Q: What surface of the target does this binder cover?

A: The target is a KTSC domain-containing protein from Pseudomonadota. The binder, an 83-residue minibinder with two helices joined by a loop, covers its leucine-rich N-terminal helix, the loop and strand that follow, and a neighboring charged patch. The structures and binding effects described here may be plausible, but all are computed and none is measured.

Q: Here is the target sequence: MVRALALLLAQLAAAPIVSETVATGDRGAIDLATFECRDIDRSTVLQRVCYDRARHDLVVATSGGYARYCGVAAETVDRLLGAPSMGQFFNRHIRREAAGGRYDCSA

And here is the starting binder: SEEEEAIEELREAFMEILREKLKRLRKMLKRAREQARSGENPEAGREQERKVKAQMRQLRKQAKQFFRVLPEALEEVALRSLA

In silico complex, binder last:
Amino acid sequence: MVRALALLLAQLAAAPIVSETVATGDRGAIDLATFECRDIDRSTVLQRVCYDRARHDLVVATSGGYARYCGVAAETVDRLLGAPSMGQFFNRHIRREAAGGRYDCSA
Amino acid sequence: SEEEEAIEELREAFMEILREKLKRLRKMLKRAREQARSGENPEAGREQERKVKAQMRQLRKQAKQFFRVLPEALEEVALRSLA
Repeated sequence: MVRALALLLAQLAAAPIVSETVATGDRGAIDLATFECRDIDRSTVLQRVCYDRARHDLVVATSGGYARYCGVAAETVDRLLGAPSMGQFFNRHIRREAAGGRYDCSA
Repeated sequence: SEEEEAIEELREAFMEILREKLKRLRKMLKRAREQARSGENPEAGREQERKVKAQMRQLRKQAKQFFRVLPEALEEVALRSLA
């Protein structure tokens, strides 16, 4: 019976959690499987920051929903996460570069 | 006994992992429901809700199986201590 408990524990531990998918207004659903996400409690603008270091994809949740930014260097995201005001940093350095800018996700 | 302590350690480990997974799934469920209710792509939110609920059901089933076996394991150990 002890071996059965150990097997059940191993089965629970080995099973991955389903990936989270979030909706955006203009791109449908974004699968966050490869993203590292952080809940943001110290900002009235940002609610969540998700980053994929391998692809340089940034996904940000605000009161207006989720938005995706492409080609965002890990250093820029580190600066965002450490900024005195995350909302001011985001609005000034990231949101301005959305569609038509350096973080535009157009292929 | 050492066997009883090992069984209790397995129970504690199982509960810790289960609680963590359910906590993560509950957060995902809340977000999926918000997207389904007020998002610009509510169908994606509903699909995510279905996937999360299905996994929560799977975890509850695994928990039921574990807690069905647990008292039998303790009884087996107790009976052996009488031999």

Each variant is compared with the working design, meaning the best binder so far. What does the binder mutation I17V do?

A: I17, in the binder's first helix, rests against target L12 and A13. With valine, predicted affinity is about the same, so the working design stays as it is. V17 reaches both residues, and binder L18 and K21 add contacts with the same patch, which may make up for the missing carbon.

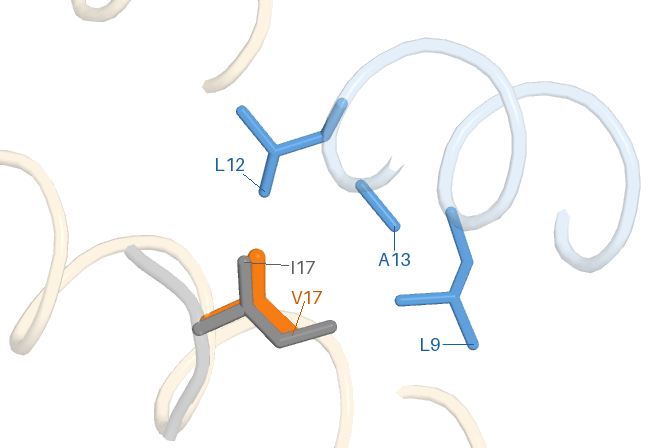
I17V is shown near target L9, L12 and A13, with the old side chain gray, the new one orange and target residues blue. Throughout, dashed lines are the polar contacts of just the one model drawn; only those that persist from model to model count as bonds in the text.

Q: What about R31D, farther along that helix?

A: Binder R31 forms a salt bridge with target E20 and lies against target R48, despite their shared positive charge. The variant is predicted to bind far more weakly and is dropped. D31 loses both interactions and puts a negative charge near E20, so the likely cause is attraction turning into repulsion.

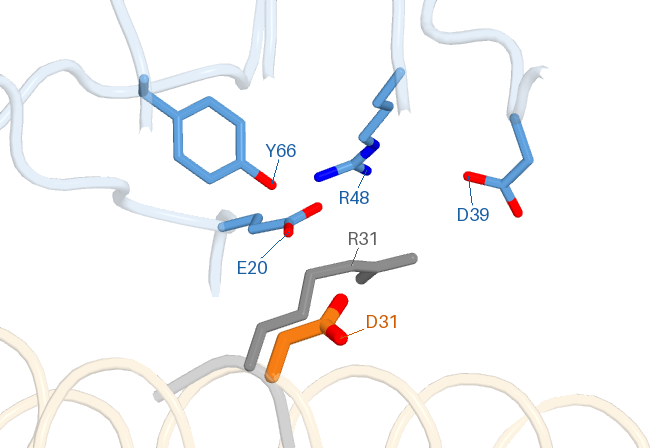
R31D is shown with target E20, D39, R48 and Y66.

Q: How does A44D fare?

A: A44, in the binder's second helix, only grazes target A23. The calculation disfavors aspartate, so alanine stays. D44 still makes little contact, while distant binder residues E72, A73 and E76 lose interactions with target M1 or L5. An unpartnered charge beside the interface may be costly, but the local contacts do not explain the result.

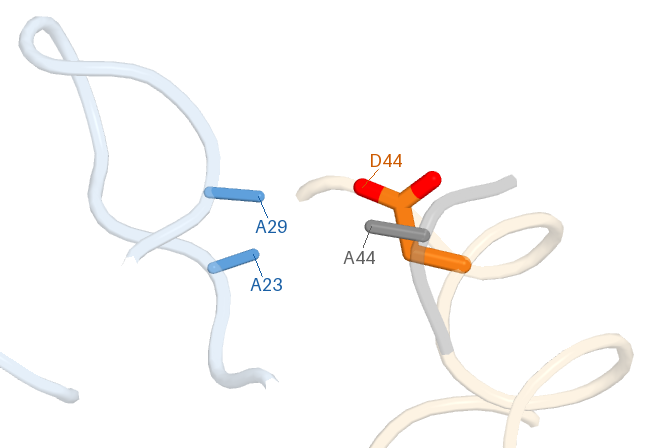
A44D is shown with target A23 and A29.

Q: And Q35R?

A: Q35, in the binder's first helix, touches target V22 and hydrogen bonds to the backbone of A23. Predicted affinity decreases, and glutamine is retained. R35 bonds to the target's T21 backbone instead, while binder Q48 loses its own bond there and binder E40 loses contact with target G25. The longer arginine may be competing with its neighbor for the strand.

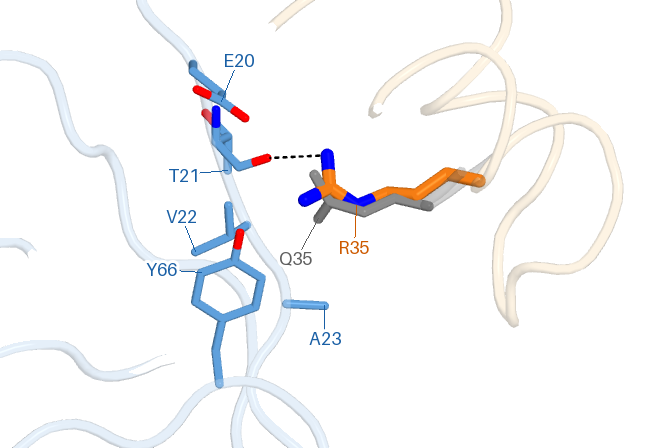
Q35R is shown with target E20 through A23 and Y66.

Q: What happens with N41S, in the binder's loop?

A: N41 sits against target A23. The calculation has no real preference between the two, so asparagine remains. The smaller serine only brushes A23, which suggests that this contact contributes little at this stage.

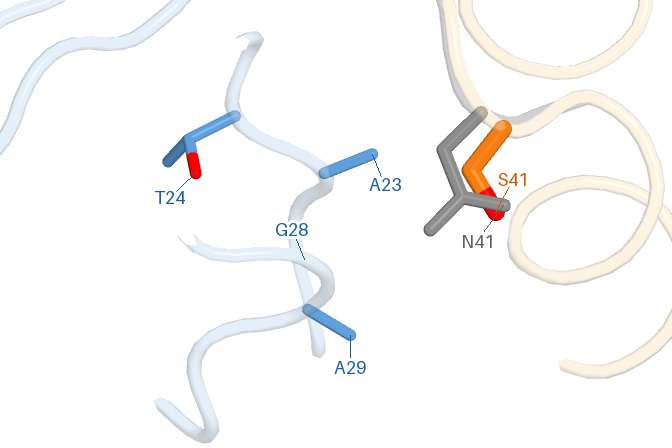
N41S is shown with target A23, T24, G28 and A29.

Q: What does L18I do?

A: L18, in the binder's first helix, is just within reach of target L12. The variant is predicted to bind about as tightly and is not adopted. Isoleucine makes fuller contact with L12, but binder L25 loses contact with target I17, so the changes may cancel.

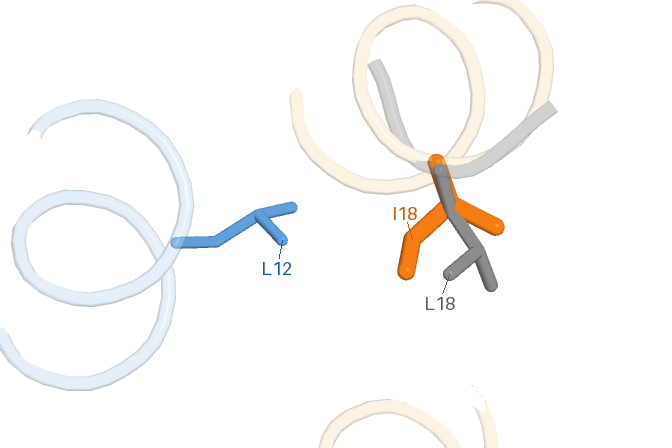
L18I is shown beside target L12.

Q: How about E40N?

A: E40, in the binder's loop, lies against target G25. Predicted affinity is essentially unchanged, and the working design keeps glutamate. Asparagine preserves the contact, so the negative charge seems unnecessary for it.

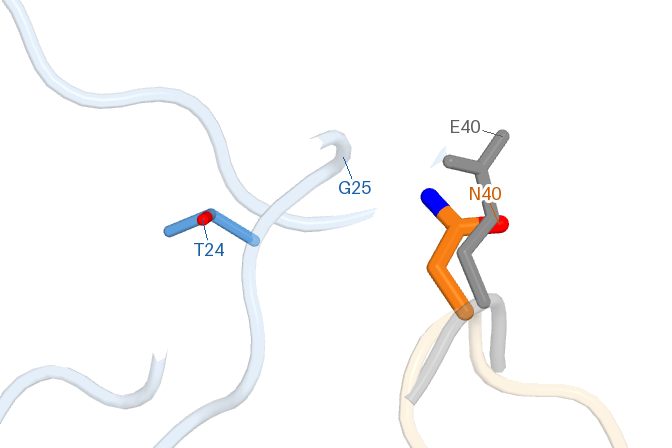
E40N is shown with target T24 and G25.

Q: What comes of Q55N?

A: Q55, in the binder's second helix, contacts target I17 and V18 and hydrogen bonds to the backbone of P16 and V18. The mutation is predicted to stabilize the complex, and it enters the working design. N55 keeps all of this except the bond to P16. Elsewhere, binder K51, A6 and I7 gain contacts with target V18, V2 and M1, respectively, while binder Q65 loosens from target L8, and binder E72 and A73 from M1. The shorter amide may hold the target loop with less flexibility to give up, though the contacts alone do not settle the reason.

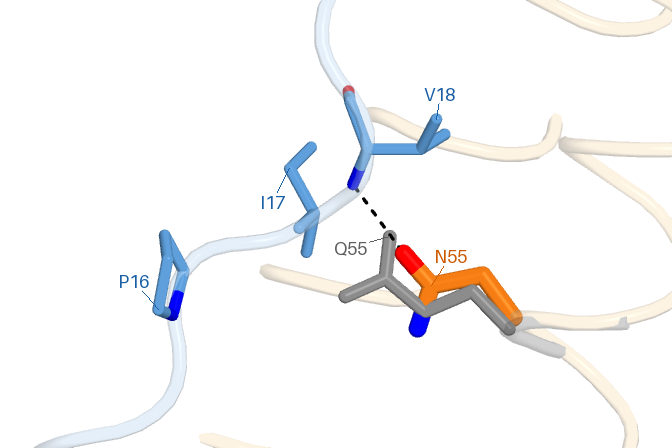
Q55N is shown with target P16, I17 and V18.

Q: With N55 in place, what does F14L do?

A: F14, in the binder's first helix, spans L8, L9 and L12 on the target helix. The variant is predicted to bind more weakly, so phenylalanine stays. Leucine reaches L9 and L12 but misses L8, and binder L70 loses target L5. Binder I17, L18 and Q62 pick up contacts nearby, but these apparently cannot replace a broad ring covering the leucine patch.

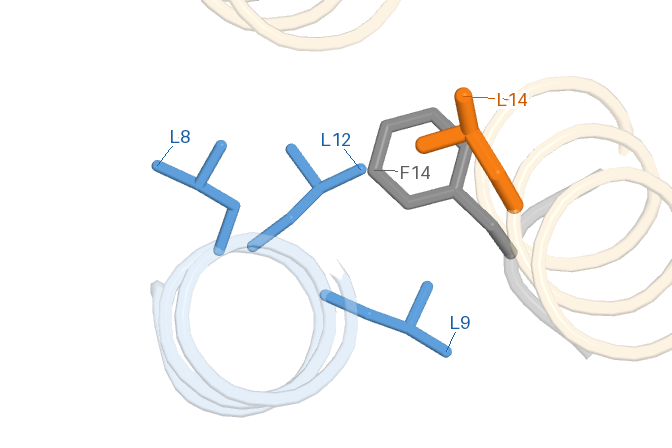
F14L is shown with target L8, L9 and L12.

Q: Back in the binder's loop, what about E40A?

A: In the current working design, E40 touches target G25 and hydrogen bonds to its backbone. Predicted affinity holds roughly steady, and the mutation is not carried forward. Alanine loses the bond and only skims target T24 and G25, while binder I7 loses target M1. Together with E40N, this suggests that the side chain here adds little.

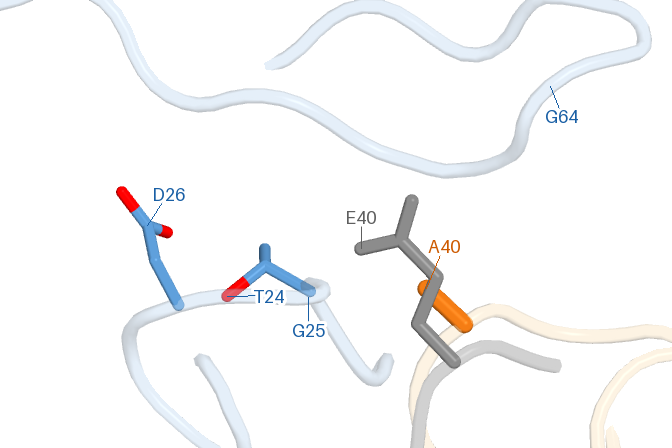
E40A is shown with target T24, G25, D26 and G64.

Q: And Q65E?

A: Q65, in the binder's second helix, now has only marginal contact with target L8. The calculation rates the variant about equal, so glutamine remains. E65 settles against L8, and binder E72 and A73 regain target M1, but the contacts that binder A6, I7 and K51 gained with Q55N disappear. This looks like an even trade.

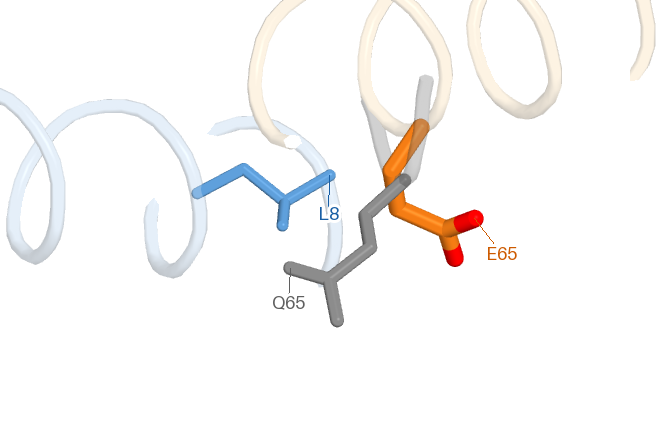
Q65E is shown beside target L8.

Q: What happens next door, with F66Q?

A: Binder F66 nestles against target L5 and L8. The mutation is predicted to destabilize the complex and is discarded. Glutamine still touches L8 and forms hydrogen bonds to its backbone and to target Q11, but it loses L5. Binder K21 and N55 also gain bonds to the target backbone, while binder A6 and I7 lose target V2, and binder L10 loses target A6. Polar groups must shed water to bond with each other, so the new bonds probably do not repay the lost nonpolar packing.

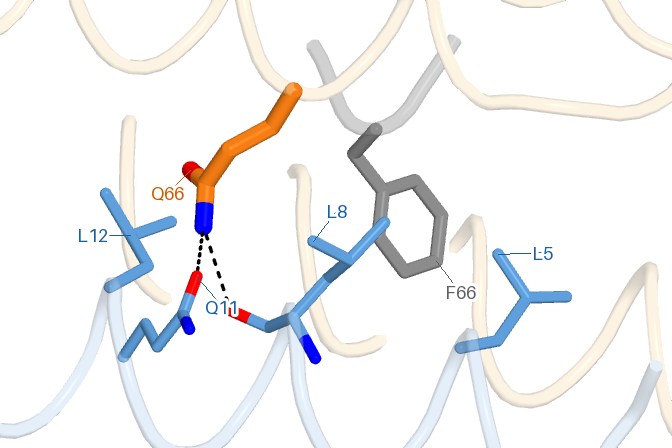
F66Q is shown with target L5, L8, Q11 and L12.

Q: How does G45M fare?

A: G45, early in the binder's second helix, has no consistent contact with the target. Predicted affinity increases, and M45 joins N55 in the working design. Methionine lies along target T21, V22 and A23. Binder Q35 also reaches target Y66, and binder N41 touches target R27 and bonds to the G28 backbone, although binder A6 and I7 lose target V2 and M1, respectively. The side chain probably fills empty space over the strand, and replacing glycine may also steady the helix.

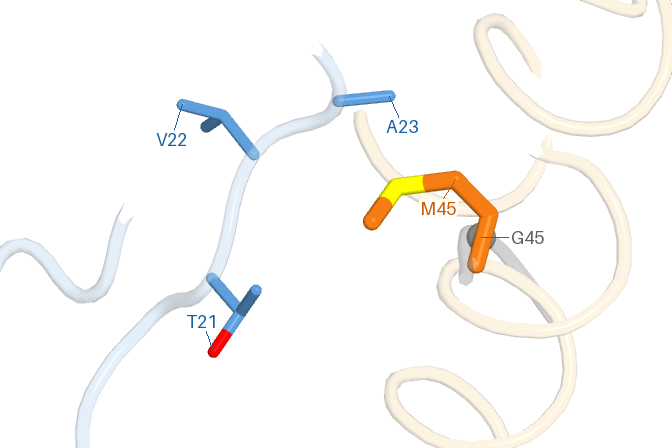
G45M is shown with target T21, V22 and A23.

Q: What does Q62D do on that background?

A: Q62, in the binder's second helix, lightly brushes target Q11 and L12. Predicted binding is much the same, so glutamine is kept. Aspartate grazes only L12, and the salt bridge between binder K27 and target D39 is lost, hinting that this bridge is not essential.

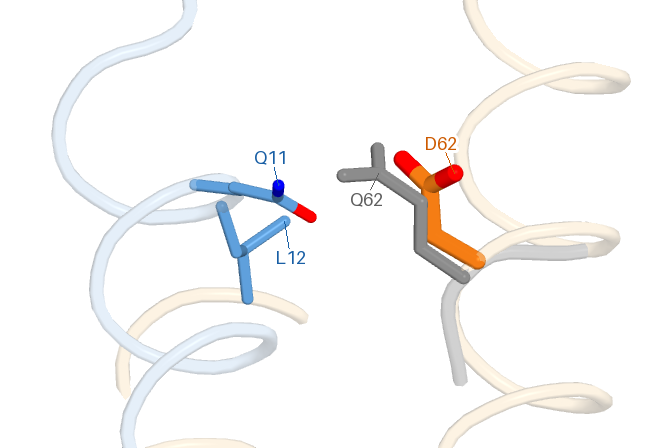
Q62D is shown with target Q11 and L12.

Q: What about Q48I?

A: Q48, in the same binder helix, lies against target E20 and T21 and hydrogen bonds to the T21 backbone. The variant is disfavored by the calculation and set aside. Isoleucine still touches T21 but loses E20 and the bond. Binder N41 and N55 also lose packing against target R27 and I17, respectively, though binder L18 and K21 gain contacts on the target helix. The strand's backbone probably needs a polar partner, which a hydrocarbon side chain cannot supply.

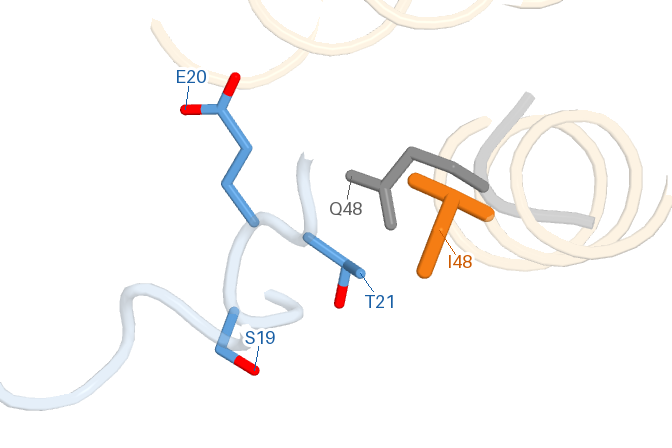
Q48I is shown with target S19, E20 and T21.

Q: And A6E, near the binder's N-terminus?

A: Binder A6 makes no lasting target contact in the working design. The mutation is about neutral in the calculation, and alanine stays. Glutamate reaches target V2, but a charged side chain touching a valine at the rim probably offers little.

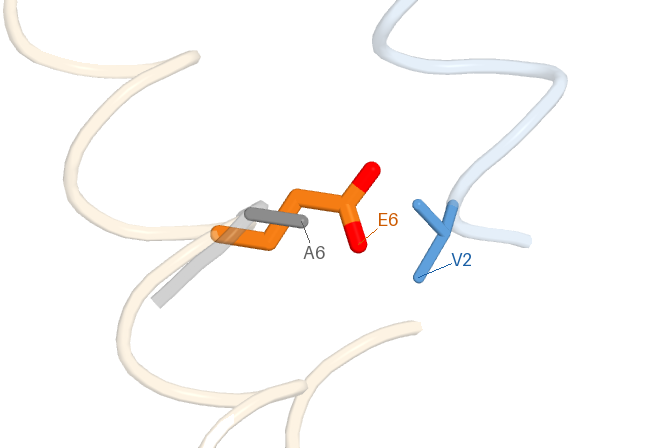
A6E is shown beside target V2.

Q: What does E72I do?

A: E72, late in the binder's second helix, contacts target M1 in the working design. Predicted affinity hardly moves, so the mutation is left out. Isoleucine touches M1 too, suggesting that either side chain can supply this contact. Elsewhere, binder L18 and K21 gain interactions with target L12 and A13, while binder N55 loses target I17.

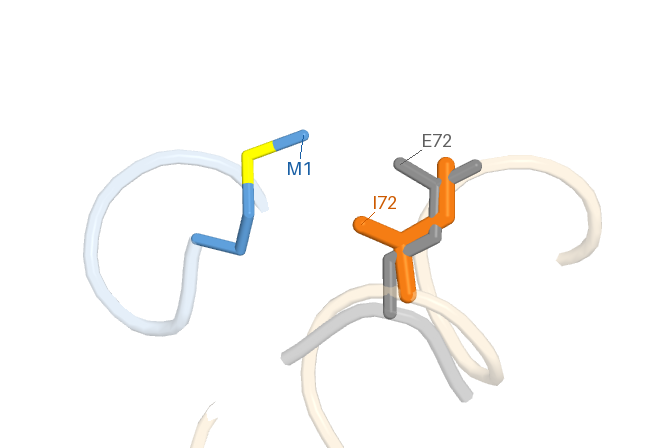
E72I is shown beside target M1.

Q: Which design comes out best overall?

A: It is the one carrying Q55N and G45M. It is predicted to bind far more tightly than the starting binder, and its interface is modelled with confidence.

Its sequence is: SEEEEAIEELREAFMEILREKLKRLRKMLKRAREQARSGENPEAMREQERKVKANMRQLRKQAKQFFRVLPEALEEVALRSLA

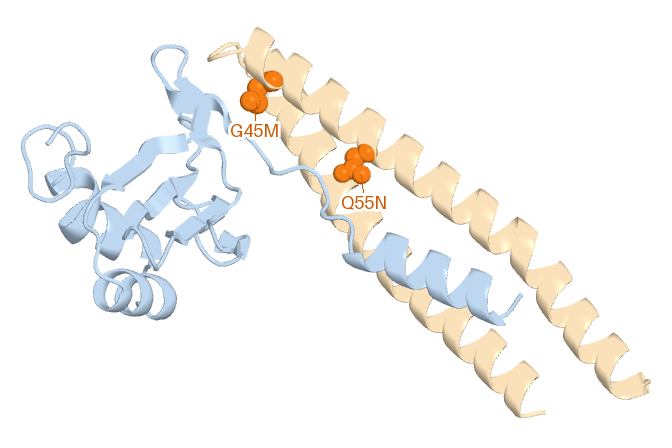
The whole final complex is shown with the target pale blue, the binder pale orange and the side chains from G45M and Q55N as orange spheres.

Q: So what does this target want from a binder?

A: Against the target's N-terminal helix, the predictions favor large nonpolar side chains, particularly binder F14 and F66, with I7, L10, I17, V69 and L70 completing the modelled surface. Along the following loop and strand, they favor amides that hydrogen bond to the target backbone: binder Q35, Q48 and N55, with asparagine preferred to glutamine at 55. They also favor methionine over glycine at binder position 45, covering target T21 through A23, and the positive charge of binder R31 beside target E20.

The change the predictions most strongly disfavor is aspartate at binder position 31. They also argue against aspartate at 44, a smaller leucine at 14, a polar glutamine at 66, and replacing the amides at 35 and 48 with arginine and isoleucine. Binder positions 6, 17, 18, 40, 41, 62, 65 and 72 tolerate the mutations tried without predicted gain, so an added contact is not enough by itself. The calculation favors keeping the target's leucines covered, giving its exposed backbone polar partners and filling the space over its strand.